Nanobody design against glycine cleavage system H protein

An aspartate on a β-strand, with a tyrosine nearby and other acidic residues around it, marks the site studied here on glycine cleavage system H protein. Every structure and every effect on binding described below comes from computation, and none has been measured.

Target sequence: MTYYSESHEYVRVEGEFGYIGITDYAQKALGNIVYVDMPEVDDEVTAGEDFGAVESVKAASDLTSPVSGTVVEVNDALADRPALINEDAAANWLIKVKLADLSELDALMNEEDYLATVQ

Starting nanobody: QVQLQESGGGLVQAGGSLRLSCATSTHTISKYTMAWFRQAPGKEREFVAVLLKFSGRTDYANSVKNRFTISRDNAKNTVYLQMNSLKPEDTAVYYCAAEERSIRRLLPEEVDNWGQGTQVTVSS

Backbone model:
């Protein structure tokens, strides 16, 4: 199940893990992404705090984590090909975290509610 | 505003080394992209090195690659620029910069937080 923040990050939850990325709306607004700055494995991320960044030809944007947890994987494909996010934002997540607090999902939107906010 | 204080500049002979420091007591340096710029007389301020806030990855101007190293010590809340194999062309005022965004290609007009600068003079 995927949950969405007002700042256009998502978390796809699979068991105790969450895959965090930016939404299709966010990648469209940013334009062609040329660089991503991601934390390292074993770093902690905190809900509501910045965890990484994307840089496009137009702008740079720090990304706010929708959930708290420990980084267990970083999507290394984006180091070589950051524009994969433009091709398919949902498939090209930035980090995988072990979720620290599942109750944090209660503060996030489902897909229907999120899509209503960006129309 | 981030109050940045550079130190470590001075006069050095060509081929020598210096280490510049940049510290603040007002903010946590690890929450910023940190960079060094330099400005020679009559020239525009130019990029030297950057250290990204999330990954800690670094990048350098071609003119200083393999001679200069940017680093950070979070315990001391300090960023360093180790300058080795110095050349007369490296003579400039060196400025520390702090940027809230994580951005590798940081332009000087985008920087809001500058230090006062420290003079480095390399004699032949």
């Amino acid at each position: 199940m995927t949950y969405y923040s007002e700042s256009h990050e998502y978390v796809r939850v699979e068991g105790e893990f969450g895959y965090i990325g930016i939404t299709d709306y966010a990648q469209k607004a940013l334009g062609n992404i040329v660089y991503v700055d991601m934390p390292e494995v074993d770093d902690e991320v905190t809900a509501g705090e910045d965890f990484g960044a994307v840089e496009s030809v137009k702008a740079a944007s720090d990304l706010t984590s929708p959930v708290s947890g420990t980084v267990v994987e970083v999507n290394d494909a984006l180091a070589d090909r950051p524009a994969l996010i433009n091709e398919d934002a949902a498939a090209n997540w930035l980090i995988k975290v072990k979720l620290a607090d599942l109750s944090e999902l209660d503060a996030l939107m489902n897909e229907e509610d999120y899509l209503a906010t960006v129309q | 505003q981030v109050q940045l204080q550079e130190s470590g500049g001075g006069l050095v002979q060509a081929g020598g080394s210096l280490r510049l420091s940049c510290a603040t007591s007002t903010h946590t340096i690890s929450k910023y992209t940190m960079a060094w710029f330099r400005q020679a007389p009559g020239k525009e301020r130019e990029f030297v090195a950057v250290l990204l806030k999330f990954s800690g990855r670094t990048d350098y101007a071609n003119s200083v690659k393999n001679r200069f190293t940017i680093s950070r010590d979070n315990a001391k809340n300090t960023v360093y620029l180790q300058m080795n194999s110095l050349k007369p062309e490296d003579t400039a005022v060196y400025y520390c910069a702090a940027e809230e965004r994580s951005i590798r290609r940081l332009l000087p007009e985008e920087v809001d937080n500058w230090g006062q600068g420290t003079q480095v003079t390399v004699s032949s």

Numbering runs sequentially along each chain and follows no antibody scheme. The aspartate is target Asp37, and the binder approaches it with two loops. In CDR2, Leu52 and Phe54 rest against it, Ser55 hydrogen-bonds to it, and Lys53 forms a salt bridge with target Asp62. In CDR3, Ser102 engages both aspartates, while Ile103 and Arg104 reach the neighbouring surface. Each round makes substitutions in the best design so far, called the template.

Round 1 makes I103L in CDR3, and predicted affinity is lower. Isoleucine sits against target Ala60, whereas leucine only grazes it, and binder Arg104 loses its backbone hydrogen bond to target Glu55. Moving the side chain's branch point may unsettle this stretch of loop.

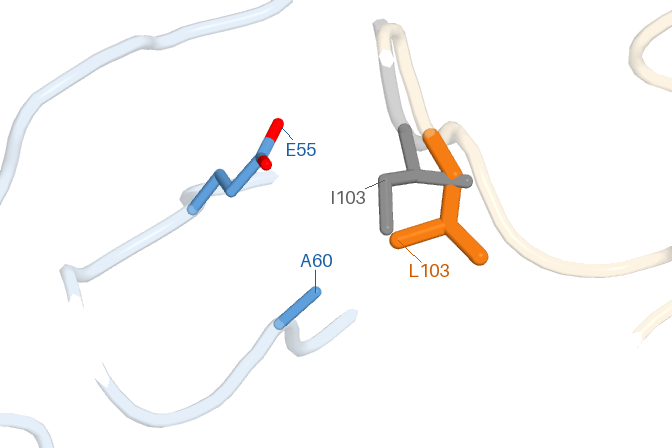
I103L near target Glu55 and Ala60, with the old side chain gray, the new one orange and target residues blue. Each close-up shows one of several predicted models, with close polar atoms joined by dashes; the text goes by what most predictions agree on, which may be fewer bonds.

Round 2, K53L/F54E/R105T, greatly underperforms the template in silico, and the complex cannot be modelled reliably. The substitutions remove the Lys53 salt bridge, the Phe54 ring lying across target Asp50 to Ala53, and Arg105's marginal contact with target Glu55. Glutamate among the target's aspartates is plausibly repelled, but its effect is not isolated.

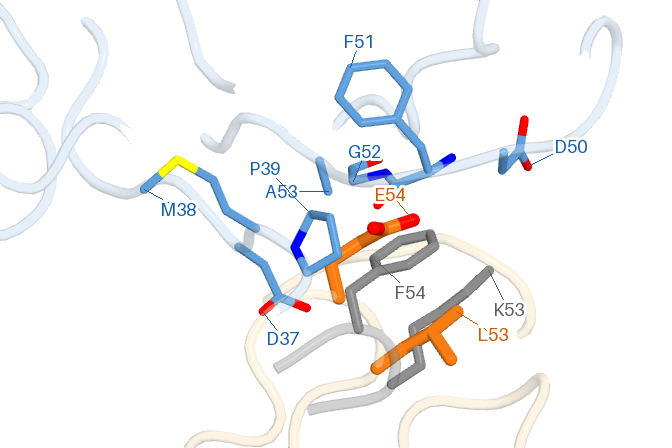
F54E and K53L laid onto the template's pose, near target Asp37 and Asp50 to Ala53.

With L52Q in round 3, predicted affinity is lower. Leucine contacts target Tyr35 and Asp37, but glutamine keeps only Tyr35, and binder Ser102 loses its backbone hydrogen bond to target Asp62. A flexible, polar amide seems to fill this space less well.

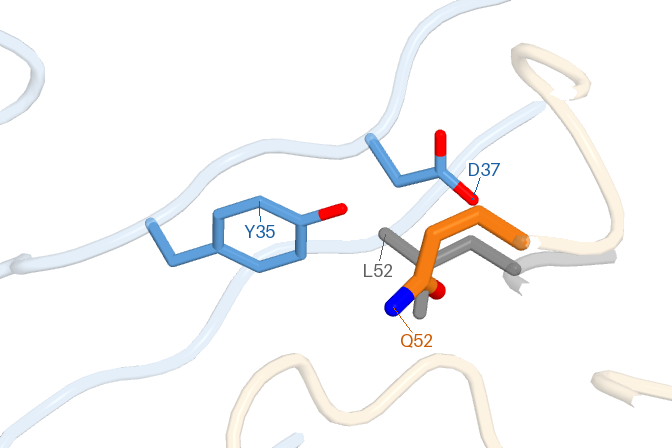
L52Q beside target Tyr35 and Asp37.

Round 4 combines L52F/E100G/R101K and gives much lower predicted affinity, with no dependable binding geometry. In the template, Glu100 and Arg101 only brush the target around Asp62. Phenylalanine could crowd target Tyr35 and glycine could loosen CDR3, though these possibilities cannot be separated.

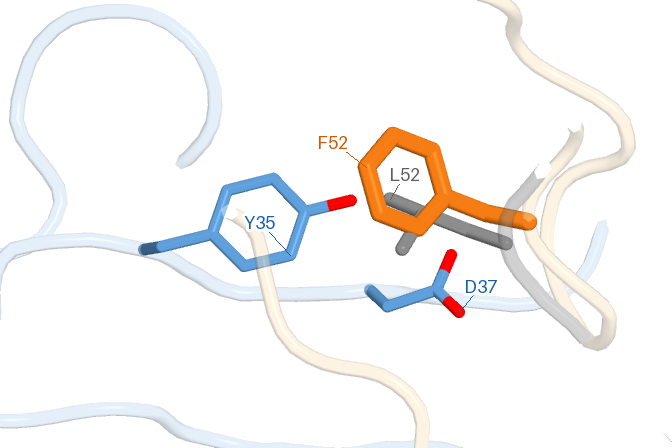
L52F beside target Tyr35 and Asp37.

Round 5 tries R101K/I103L/R104H, which underperforms in silico. Lys101 remains peripheral, and His104 retains arginine's contacts with target Tyr35 and Glu55. The visible difference is at binder position 103, where packing shifts from target Ala60 to Glu55. As in round 1, leucine may be a poorer fit.

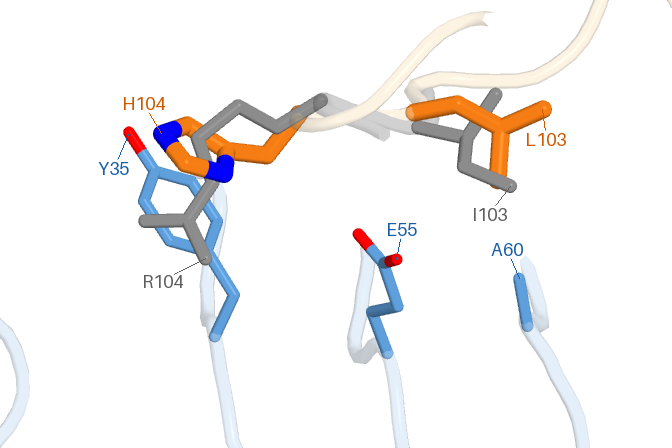
R104H and I103L with target Tyr35, Glu55 and Ala60.

For R101N/I103V/R105T in round 6, predicted affinity is far lower, and the binder's placement becomes uncertain. Valine shortens the side chain that meets target Ala60. Both arginines touch the target only lightly, but losing their charges may weaken attraction to this acidic surface.

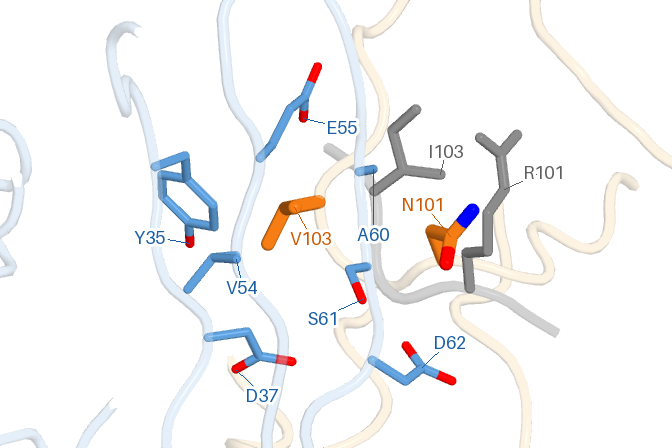
I103V and R101N with target residues including Glu55, Ala60 and Asp62.

Round 7 introduces L52E, which underperforms by a wide margin in silico. No convincing complex emerges. A carboxylate where leucine met target Tyr35 and Asp37 would probably have to shed water while facing another negative charge.

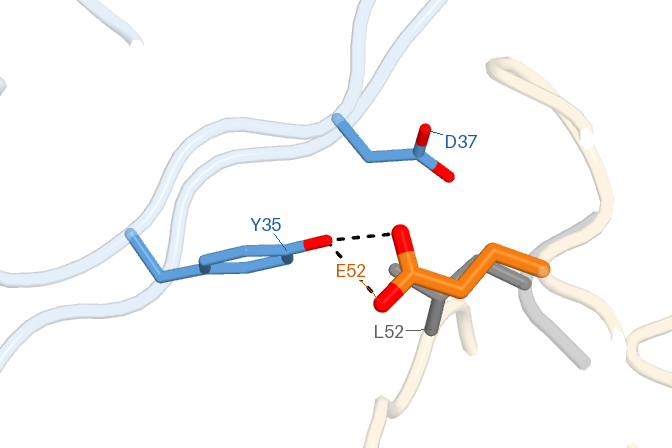
L52E beside target Tyr35 and Asp37.

Round 8 makes F54N, and predicted affinity is much lower, with no reliable pose. Phenylalanine spans target Asp37, Asp50, Phe51, Gly52, Ala53 and Asp62. Small residues such as glycine and alanine leave room for a flat ring against the strand, and asparagine is presumably too short and polar to cover it.

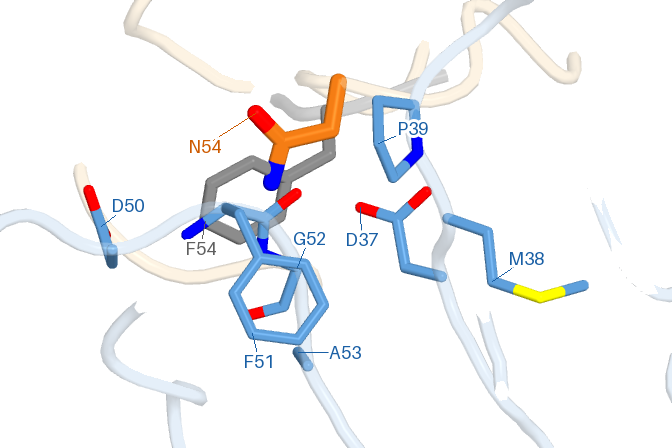
F54N near target Asp37 to Pro39 and Asp50 to Ala53.

In round 9, L52I greatly underperforms in silico, leaving the binding mode unresolved. Isoleucine matches leucine in size and hydrophobicity but branches closer to the backbone. This suggests that the fit against target Tyr35 and Asp37, or the loop's own conformation, depends on shape.

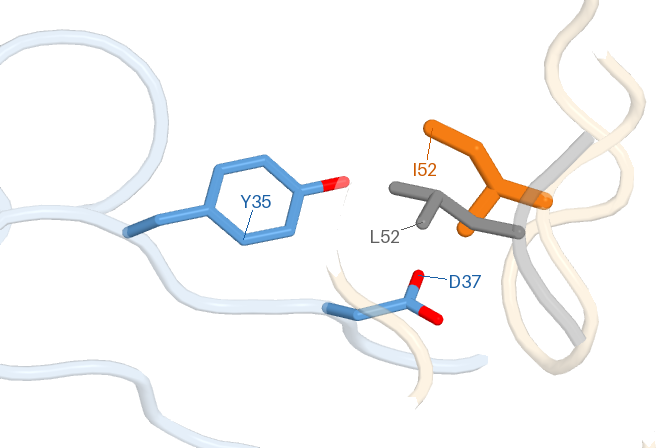
L52I beside target Tyr35 and Asp37.

Round 10 makes R104H alone, and predicted affinity is higher. Like arginine, histidine lies against target Tyr35 and makes a backbone hydrogen bond to Glu55, so the contacts do not explain the gain. A compact ring may suit the tyrosine better. The result also points to R101K, I103L or both as the cost in round 5. His104 joins the template.

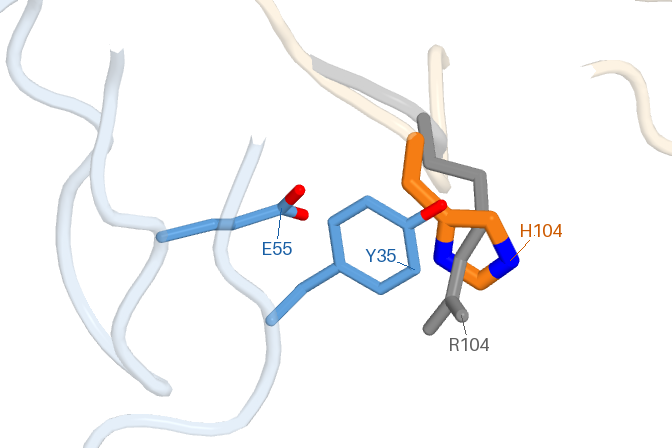
R104H with target Tyr35 and Glu55.

Round 11 applies F54N/E100H/H104L, and predicted affinity is far lower than the new template's. The binder cannot be placed with confidence. It gives up the rings at positions 54 and 104 and alters the peripheral Glu100. Judging from round 8, F54N could be enough, but the other substitutions may contribute.

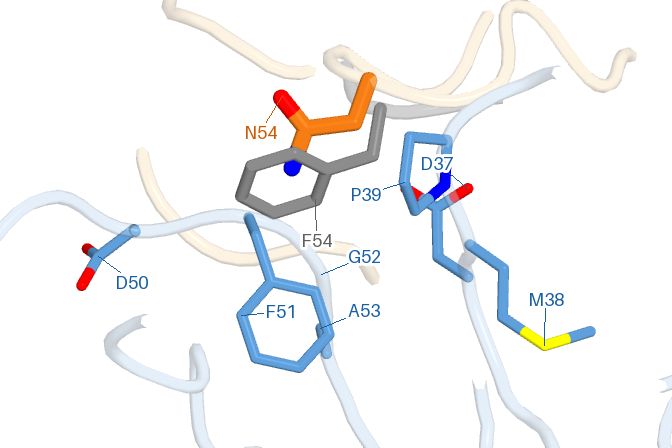
F54N laid onto the template's pose, near target Asp37 and Asp50 to Ala53.

Round 12, F54Y/S102G/I103R, outperforms the template in silico. Tyr54 keeps all of phenylalanine's contacts, reaches target Met38 and adds a hydrogen bond to Asp62, whose carboxylate is a natural partner for a hydroxyl. Gly102 gives up serine's contacts with target Asp37 but retains the backbone hydrogen bond to Asp62. Arg103 only skims target Glu55 and Ala60, although its charge complements the site. Tyrosine offers an appealing explanation, yet no variant tests it alone. All three substitutions are carried forward.

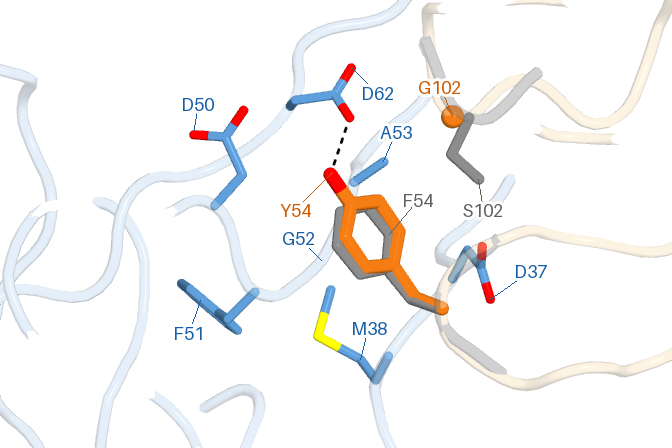
F54Y and S102G with target Asp37, Met38, Asp50 to Ala53 and Asp62.

With L52H in round 13, predicted affinity is much lower, and no trustworthy pose is found. A rigid, polar ring replaces leucine against target Tyr35 and Asp37. Together with the earlier substitutions here, this suggests a need for both leucine's shape and its nonpolar character.

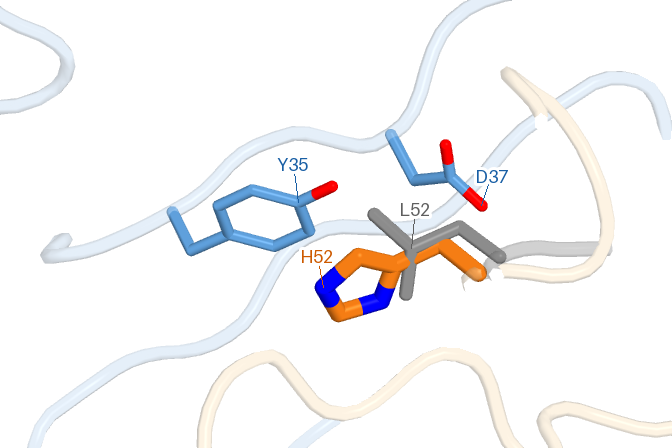
L52H beside target Tyr35 and Asp37.

Round 14 tests R57L/E100D/R101L, which underperforms heavily in silico and yields no well-defined complex. Binder Arg57 and Glu100 have only glancing contacts, with target Ala79 and Asp62 respectively, but in this template Arg101 hydrogen-bonds to the backbone of target Ala60. A leucine side chain cannot do that, and removing two positive charges may add to the cost.

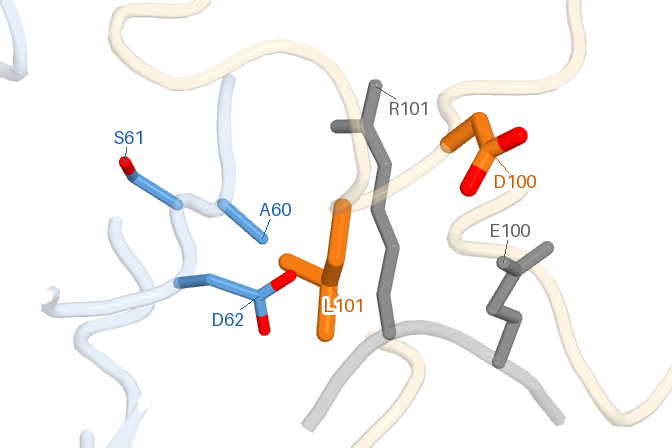
R101L and E100D near target Ala60, Ser61 and Asp62.

Round 15 makes D112A in CDR3, and predicted affinity is higher. Neither residue has a persistent contact with the target, so the interface offers no direct explanation. Removing a negative charge might ease long-range repulsion or change how the loop sits. Ala112 enters the template.

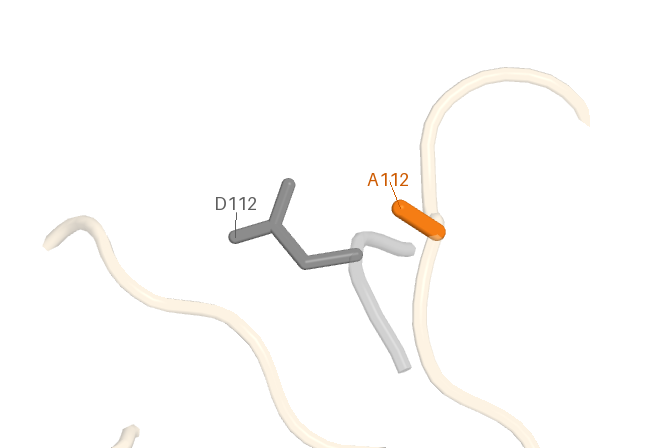
D112A, with no target residue close enough to be drawn.

Round 16 makes Y54N, which greatly underperforms in silico and gives no credible pose. Asparagine removes both the ring covering target Asp50 to Ala53 and the hydroxyl available to Asp62. As in round 8, lost aromatic packing is the likely cause.

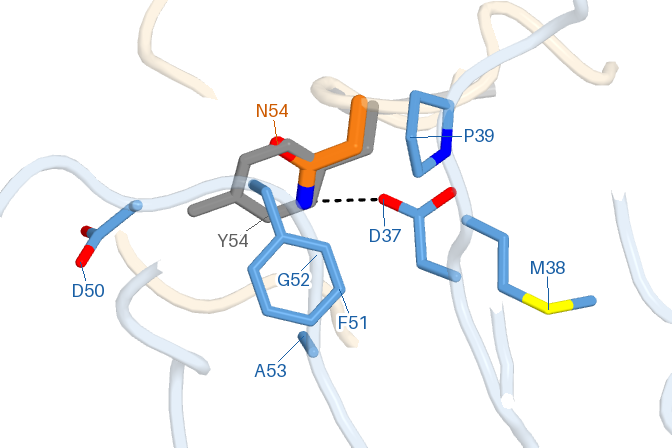
Y54N near target Asp37 to Pro39 and Asp50 to Ala53.

The best design is the template from round 15, carrying F54Y/S102G/I103R/R104H/D112A. Its predicted affinity is far higher than the starting nanobody's, and its interface is modelled with confidence.

Final sequence: QVQLQESGGGLVQAGGSLRLSCATSTHTISKYTMAWFRQAPGKEREFVAVLLKYSGRTDYANSVKNRFTISRDNAKNTVYLQMNSLKPEDTAVYYCAAEERGRHRLLPEEVANWGQGTQVTVSS

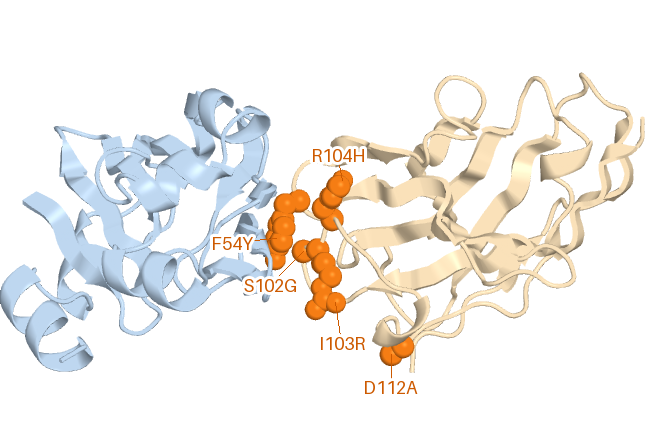
The final complex, with the target pale blue, the binder pale orange and side chains that differ from the start as orange spheres.

Against this target, the predictions favor a binder anchored by CDR2. Position 54 calls for an aromatic ring across target Asp50 to Ala53, with tyrosine also able to bond to Asp62. Position 52 calls for leucine against target Tyr35 and Asp37. Beside them, the best design keeps Lys53 paired with target Asp62 and Ser55 bonded to target Asp37 and Met38, although neither binder residue is tested alone.

In CDR3, the predictions favor histidine at 104 against target Tyr35. Binder Gly102 makes a backbone hydrogen bond to target Asp62, binder His104 and Arg105 do likewise with target Glu55, and binder Arg101 and Arg103 meet target Ala60. Away from the interface, alanine is preferred to aspartate at 112. The changes to avoid are replacing Leu52, even with its isomer, losing the ring at 54, placing leucine at 103, and bringing acidic side chains close to target Asp37. Stripping positive charge from the loops also looks unfavorable, though that evidence comes only from combined substitutions and R104H is an exception.